# Designing a minibinder against a bacterial nucleotidyltransferase domain

The surface this binder covers is a stretch of beta sheet flanked by helices and loops, with exposed aromatic and aliphatic side chains bordered by charged ones. It belongs to a bacterial nucleotidyltransferase domain-containing protein. Every structure and binding outcome here comes from a model, and none has been measured.

Target sequence: MVERLRARLPELLRVLPVRLAVLFGSYAKGTYTVASDVDLLVVYAGRPREDVFAVVKKVMALRGLEPHVYSEGEYLAVKPTIDRMIEGGVVLLRDTGNDPDQEGRPPAATAPAG

Starting binder: QSEREEDIEKLITIIVQIAELMAQIDEGSQEFIEFLLEGFYRFRTSGDIEGYIKRLQKLKEYLEEEVEEKKERQ

The binder has 74 residues and initially meets the target with its second and third helices. From helix 2, Phe32 and Phe35 lie on the target helix bearing Glu74, Ala77 and Val78, while Arg42 and Phe43 reach the loop around target Glu50. Helix 3 runs from target Phe53 across the sheet at His68 and Tyr70 to Thr81, Arg84 and Met85. All swaps are in the binder, and each variant is compared with the parent, the best design up to that point.

1. The Phe35Ala + Leu63Val + Glu66Tyr variant is predicted to bind far less tightly than the parent. In the parent, Phe35 covers target Gly73, Glu74 and Ala77, Leu63 touches Thr81, and binder Glu66 forms a salt bridge with target Arg84. The swaps shrink two nonpolar side chains and remove a charge, which may cost the binder its hold on that helix. The variant has no reliable pose, so its contacts cannot be read.

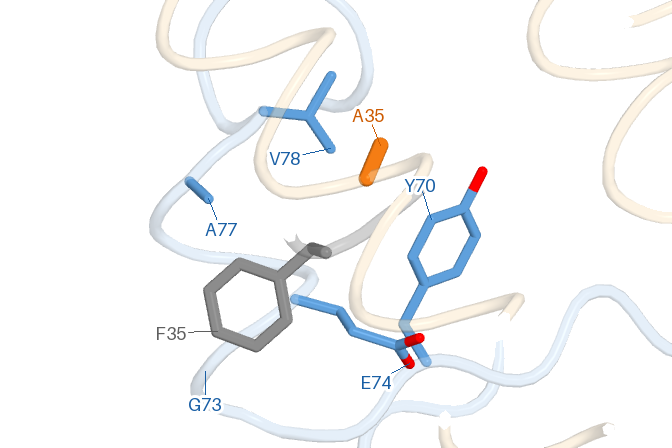
Phe35Ala near target Gly73, Glu74 and Ala77, laid onto the parent's pose, with the old side chain gray, the new one orange and target residues blue. In every panel, a dashed line is a polar contact in that particular model; some don't hold up in repeat predictions, and the text doesn't count them.

2. Given Lys54Arg + Arg55Gln + Tyr62Phe, the variant is expected to surpass the parent in binding. Arg54 keeps the salt bridge to target Glu66, though it sits near the like-charged Lys57. Gln55 gives up a salt bridge to target Glu74 but still lies against Phe53, His68 and Tyr70 and hydrogen-bonds to the Val69 backbone. Where Tyr62 touched only target Met85, Phe62 also reaches Thr81 and Arg84, suggesting that the ring settles better without its hydroxyl. No swap can be credited alone, and all three pass into the new parent.

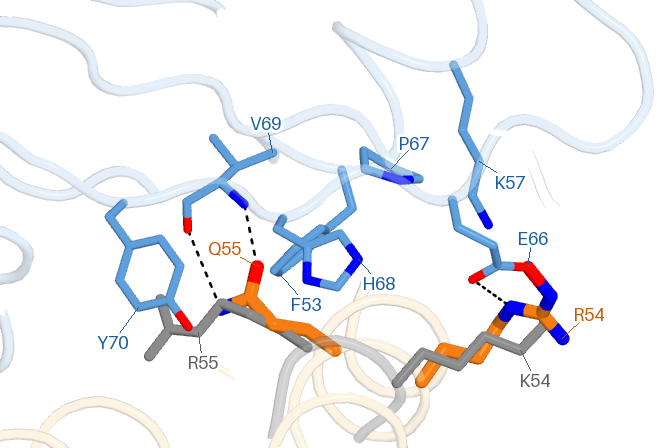
Arg55Gln and Lys54Arg with target Phe53, Lys57, Glu66, His68, Val69 and Tyr70.

3. Phe43Leu + Phe62Glu renders the binder much weaker in the prediction. The parent's Phe43 rests on target Glu50, Val52 and Phe53, and its Phe62 on Thr81, Arg84 and Met85. Leucine offers less surface, and glutamate would put a charge against methionine. Losing a ring at each end of the interface plausibly explains why no dependable pose emerges.

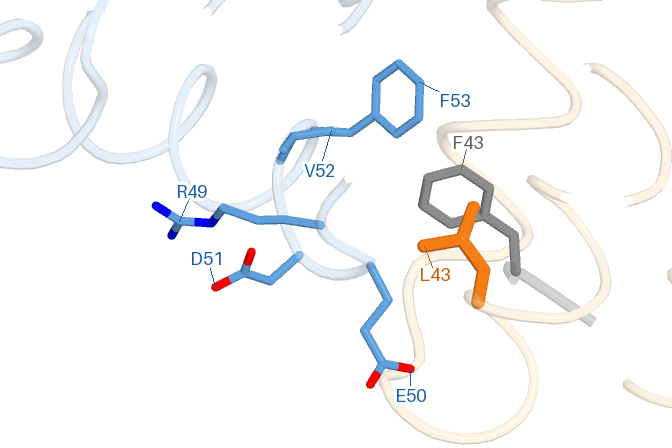
Phe43Leu, laid onto the parent's pose, near target Glu50, Val52 and Phe53.

4. The Thr45Arg + Leu59Met variant is modelled as binding more tightly than the parent. Leu59, in helix 3, only grazes target Tyr70, Thr81, Ile82 and Met85, whereas Met59 packs against Tyr70. Its flexible, unbranched chain may reach the ring more easily. Position 45 makes no lasting contact before or after, though an indirect contribution remains possible. Both swaps are kept.

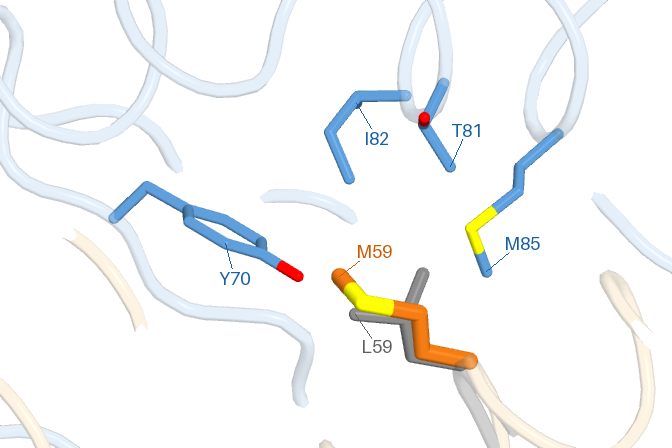
Leu59Met among target Tyr70, Thr81, Ile82 and Met85.

5. With Gln24Glu + Gly28Ser + Gly51Asp, the variant is expected to fall short of the parent. Positions 24 and 28, in helix 1 and the following loop, stay clear of the target. Gly51 brushes target Phe53, but the new aspartate finds no stable partner. Binder Asp48 also loses its packing on target Glu50 and Asp51, and Phe35 leaves Tyr70. These contacts do not reveal which swap is responsible, and the parent stays.

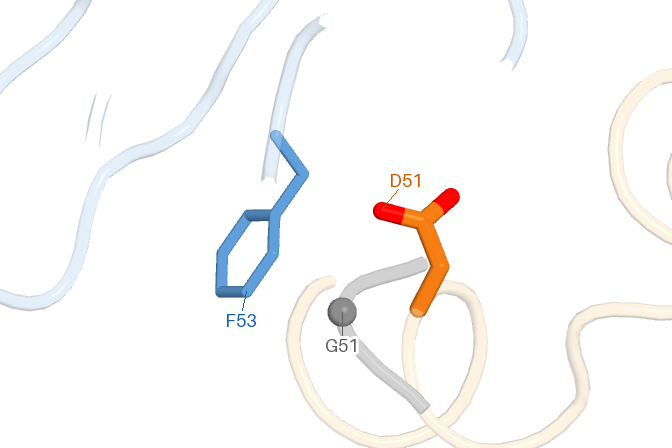
Gly51Asp beside target Phe53.

6. Phe35Ile + Arg42Tyr + Phe62Met sharply lowers predicted binding. In the parent, Phe35 contacts target Tyr70, Glu74 and Val78, while Arg42 lies along Pro48, Arg49 and Glu50 and pairs with Glu74. Tyrosine cannot supply that charge, and neither isoleucine nor methionine has the flat face of the ring it replaces. The model cannot place this variant with confidence, so these explanations are tentative.

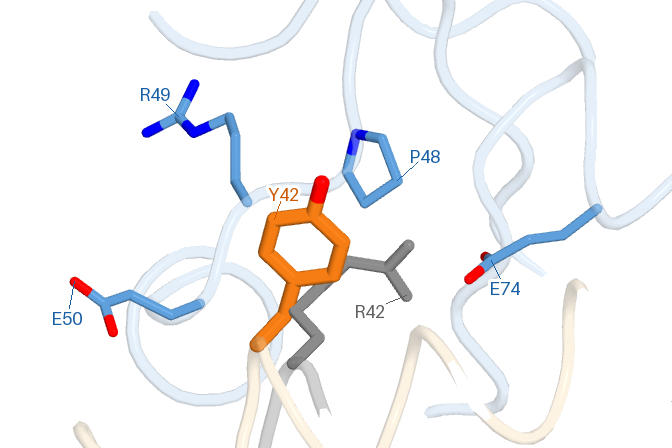
Arg42Tyr with target Pro48, Arg49, Glu50 and Glu74.

7. The Asp26Gly + Tyr52Phe variant is computed to bind far less tightly than the parent. Tyr52 in helix 3 rests on target Phe53, and Phe52 loses that contact. The whole binder shifts, with Phe32 leaving target Val78 and Phe35 trading Glu74 for Thr81. Position 26 makes no steady contact in either design, but glycine could loosen its loop. Either that or the missing hydroxyl might underlie the shift.

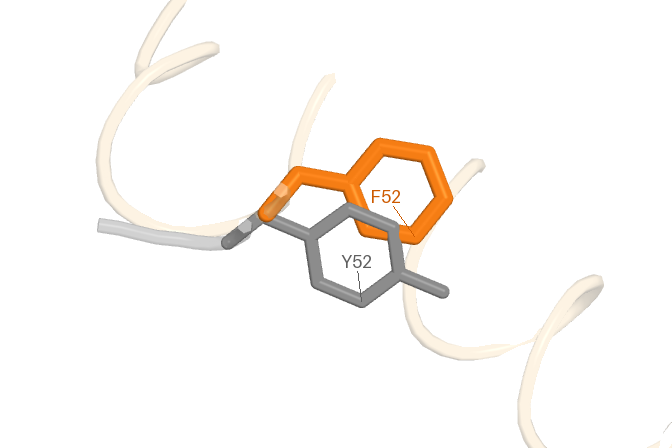
Tyr52Phe, with the parent laid onto the new pose and no target residue near enough to draw.

8. Given Phe32Leu + Lys58Arg + Phe62Ile, the variant is expected to fall well below the parent. Leu32 keeps target Val78 but loses Thr81. Ile62 keeps Met85 and gains Phe24, but gives up Thr81 and Arg84. Arg58 preserves the lysine's salt bridges to target Asp37 and Asp39, while moving from His68 toward Glu66. Since the charge pairs survive, the loss of two rings around Thr81 seems the likelier cause.

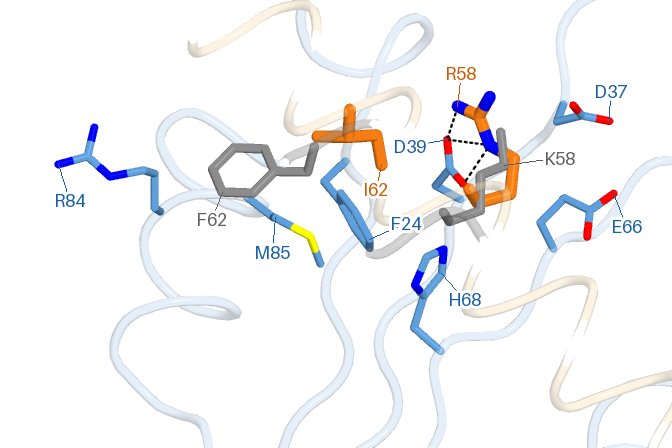
Lys58Arg and Phe62Ile with target Phe24, Asp37, Asp39, His68, Arg84 and Met85.

9. Phe35Leu + Lys58Ser + Val67Ala makes the binder less potent in the model. Leu35 holds only target Glu74, losing Tyr70 and Val78. Ser58 is short and neutral, so the bridges to target Asp37 and Asp39 disappear, leaving faint contact with His68 and Met85. Position 67 stays off the interface. Reduced packing and lost charge pairing could both contribute.

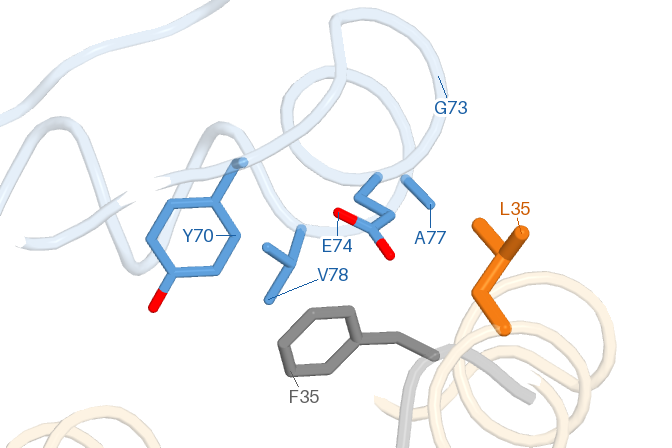
Phe35Leu near target Tyr70, Glu74 and Val78.

10. The Arg42Glu + Arg54Met variant is predicted to bind much more weakly than the parent. Each swap removes a salt bridge, to target Glu74 and Glu66 respectively. Glu42 hardly reaches target Glu50, and Met54 only skims Glu66. Binder Phe35 and Phe43 lose packing too. A negative charge near two target glutamates probably adds repulsion to the cost of the missing bridges.

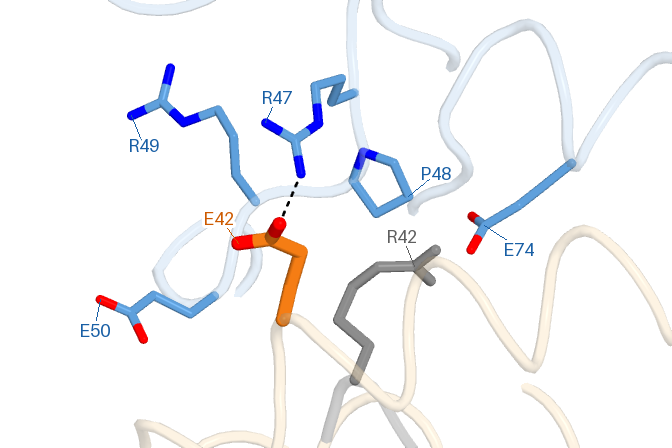
Arg42Glu with target Pro48, Arg49, Glu50 and Glu74.

11. Given Phe43Tyr + Gly51Leu + Glu66Asp, the variant is expected to trail the parent. Tyr43 keeps target Glu50 and Phe53 and adds a hydrogen bond to the Arg49 backbone. Leu51 packs on target Phe53 and Lys57, and Asp66 still pairs with Arg84. Nearby, however, binder Ser46 loses its hydrogen bond to the Glu50 backbone and Asp48 loses packing. The added bulk may displace these neighbours, a reminder to look beyond the swapped residues.

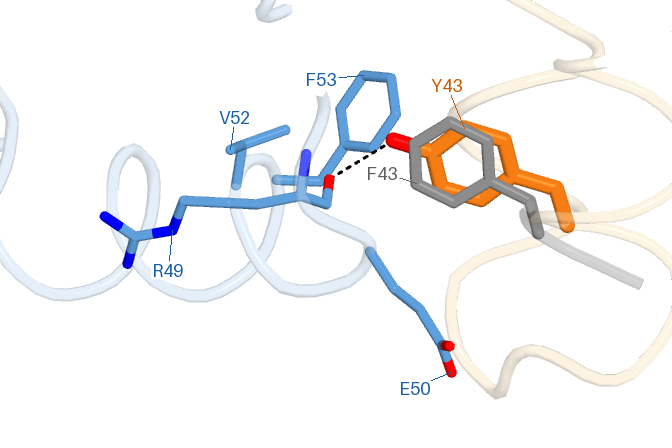
Phe43Tyr with target Arg49, Glu50, Val52 and Phe53.

12. Phe35Leu + Asp48Ser + Gly51Ser leaves the binder weaker by prediction. The parent's Asp48 hydrogen-bonds to the backbone of target Val52, Phe53 and Ala54, whereas Ser48 merely packs on Phe53. Ser51 gains a hydrogen bond to target Lys57, but Leu35 again holds only Glu74. That recurring loss points toward position 35, without isolating it.

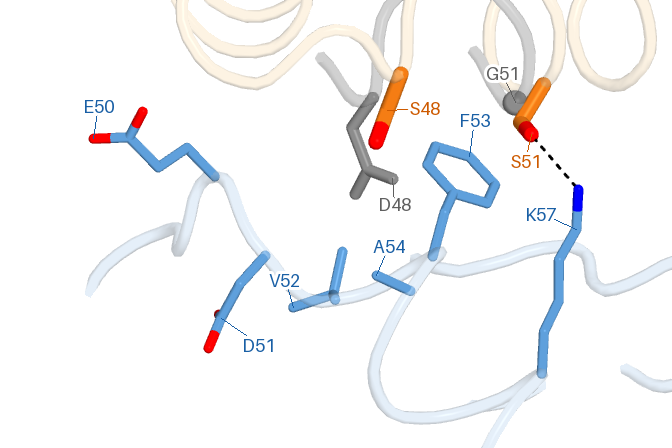
Asp48Ser and Gly51Ser with target Val52, Phe53, Ala54 and Lys57.

13. The Phe32Tyr + Arg42Gln + Gln55Arg variant binds less tightly than the parent in the model. Tyr32 exchanges target Val78 for a hydrogen bond to Arg84, and Gln42 touches Glu74 without a salt bridge. Arg55 retains only Tyr70, losing Phe53, His68 and the Val69 backbone bond. Arginine makes those contacts in the starting design, so their loss probably reflects the shifted pose seen in this variant.

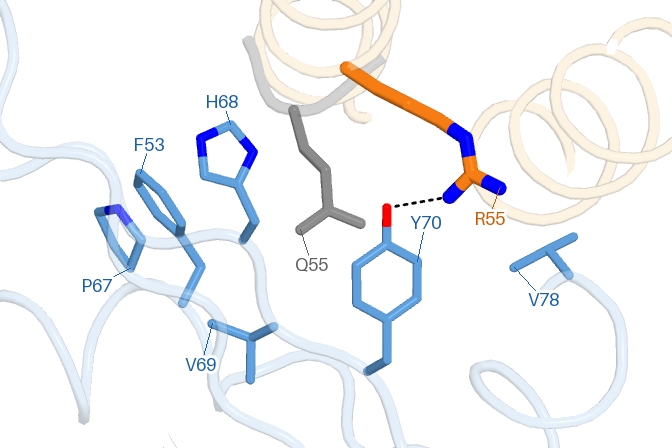
Gln55Arg with target Phe53, His68, Val69 and Tyr70.

14. With Phe35Leu + Arg42Tyr + Phe43Leu, the variant is expected to bind less well than the parent. Leu35 once more keeps only target Glu74. Tyr42 loses the salt bridge and scarcely meets Pro48 and Glu50, while Leu43 loses Phe53. All three lie along one face of helix 2, which appears to lose much of its grip.

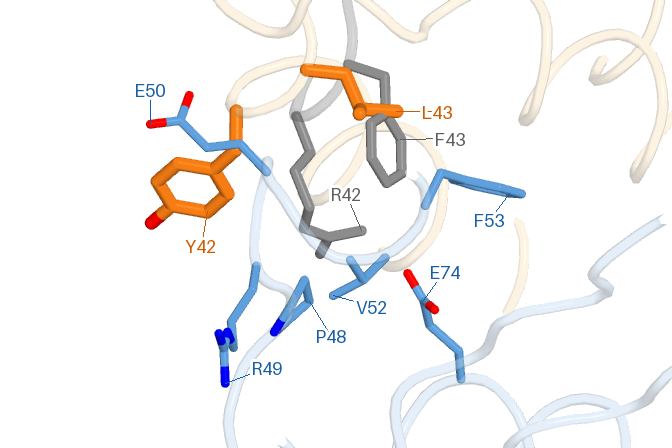
Arg42Tyr and Phe43Leu with target Pro48, Glu50, Phe53 and Glu74.

15. Phe43Arg + Lys58His greatly reduces modelled binding. Arg43 leaves target Glu50 and Phe53 to pair with Glu74, already the partner of binder Arg42, which loses contact with Arg49 and Glu50. His58 hydrogen-bonds to target His68 but, being shorter and mostly uncharged, bridges neither Asp37 nor Asp39. The new polar contacts seem a poor exchange for the ring packing and lysine salt bridges.

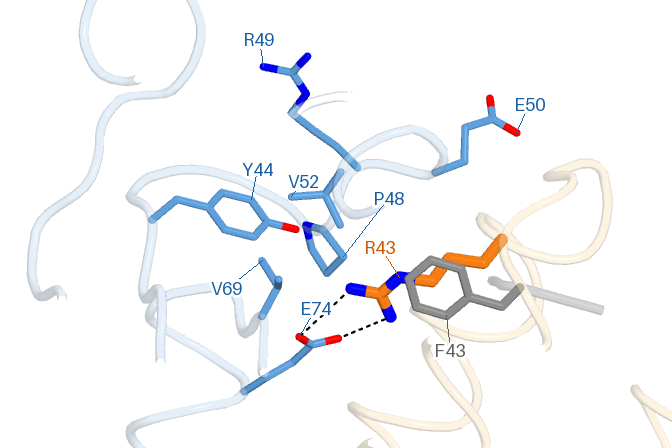
Phe43Arg with target Arg49, Glu50, Val52 and Glu74.

16. The Arg44Lys + Asp48Ala + Gly51Asp variant is predicted to bind more tightly than the parent. Position 44 remains off the interface, and Ala48 surrenders the aspartate's backbone hydrogen bonds. Binder Asp51 now packs on target Phe53 and forms a salt bridge with Lys57, unlike in variant 5, where Asp48 is still present. Removing that nearby negative charge may let it settle, although the other swaps also differ. Binder Glu27 gains a hydrogen bond to target Thr81, while Phe35 moves from Tyr70 and Val78 toward Gly73. All three swaps are kept.

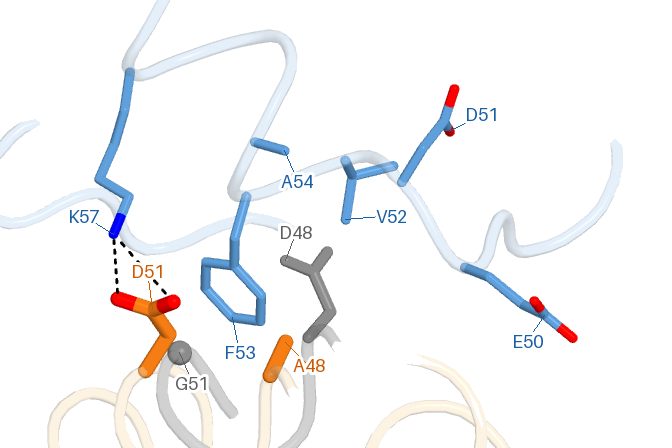
Asp48Ala and Gly51Asp with target Val52, Phe53, Ala54 and Lys57.

Variant 16 is the best design overall, combining its own swaps with those of variants 2 and 4. It has a confidently modelled interface and is predicted to bind far better than the starting design.

Final binder: QSEREEDIEKLITIIVQIAELMAQIDEGSQEFIEFLLEGFYRFKRSGAIEDYIRQLQKMKEFLEEEVEEKKERQ

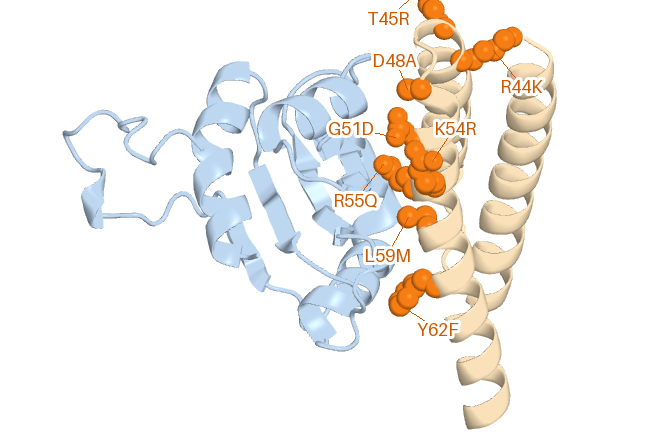
The final complex, with the target pale blue, the binder pale orange and side chains that differ from the start as orange spheres.

What this target appears to want is aromatic packing framed by matching charges, though no swap is tested alone. The predictions favor phenylalanine at binder positions 32 and 35 over the target helix around Ala77, at 43 against Val52 and Phe53, and at 62 against Thr81, Arg84 and Met85. Between these, they favor Tyr52 on target Phe53, Gln55 bonding to the Val69 backbone and flexible Met59 on Tyr70.

Around this core, the favored binder offers positive Arg42, Arg54 and Lys58 to target Glu74, Glu66 and Asp39, respectively, and Arg45 pairs with target Glu50 in the final model. Its acidic Glu27 and Glu66 meet target Arg84, and its Asp51, accompanied by a small neutral residue at 48, meets target Lys57.

The predictions argue against replacing the four phenylalanines with aliphatic or charged residues, removing the positive charge at 42 or 58, and putting acids at both 48 and 51. They also caution against gaining one hydrogen bond at the expense of the contacts around it.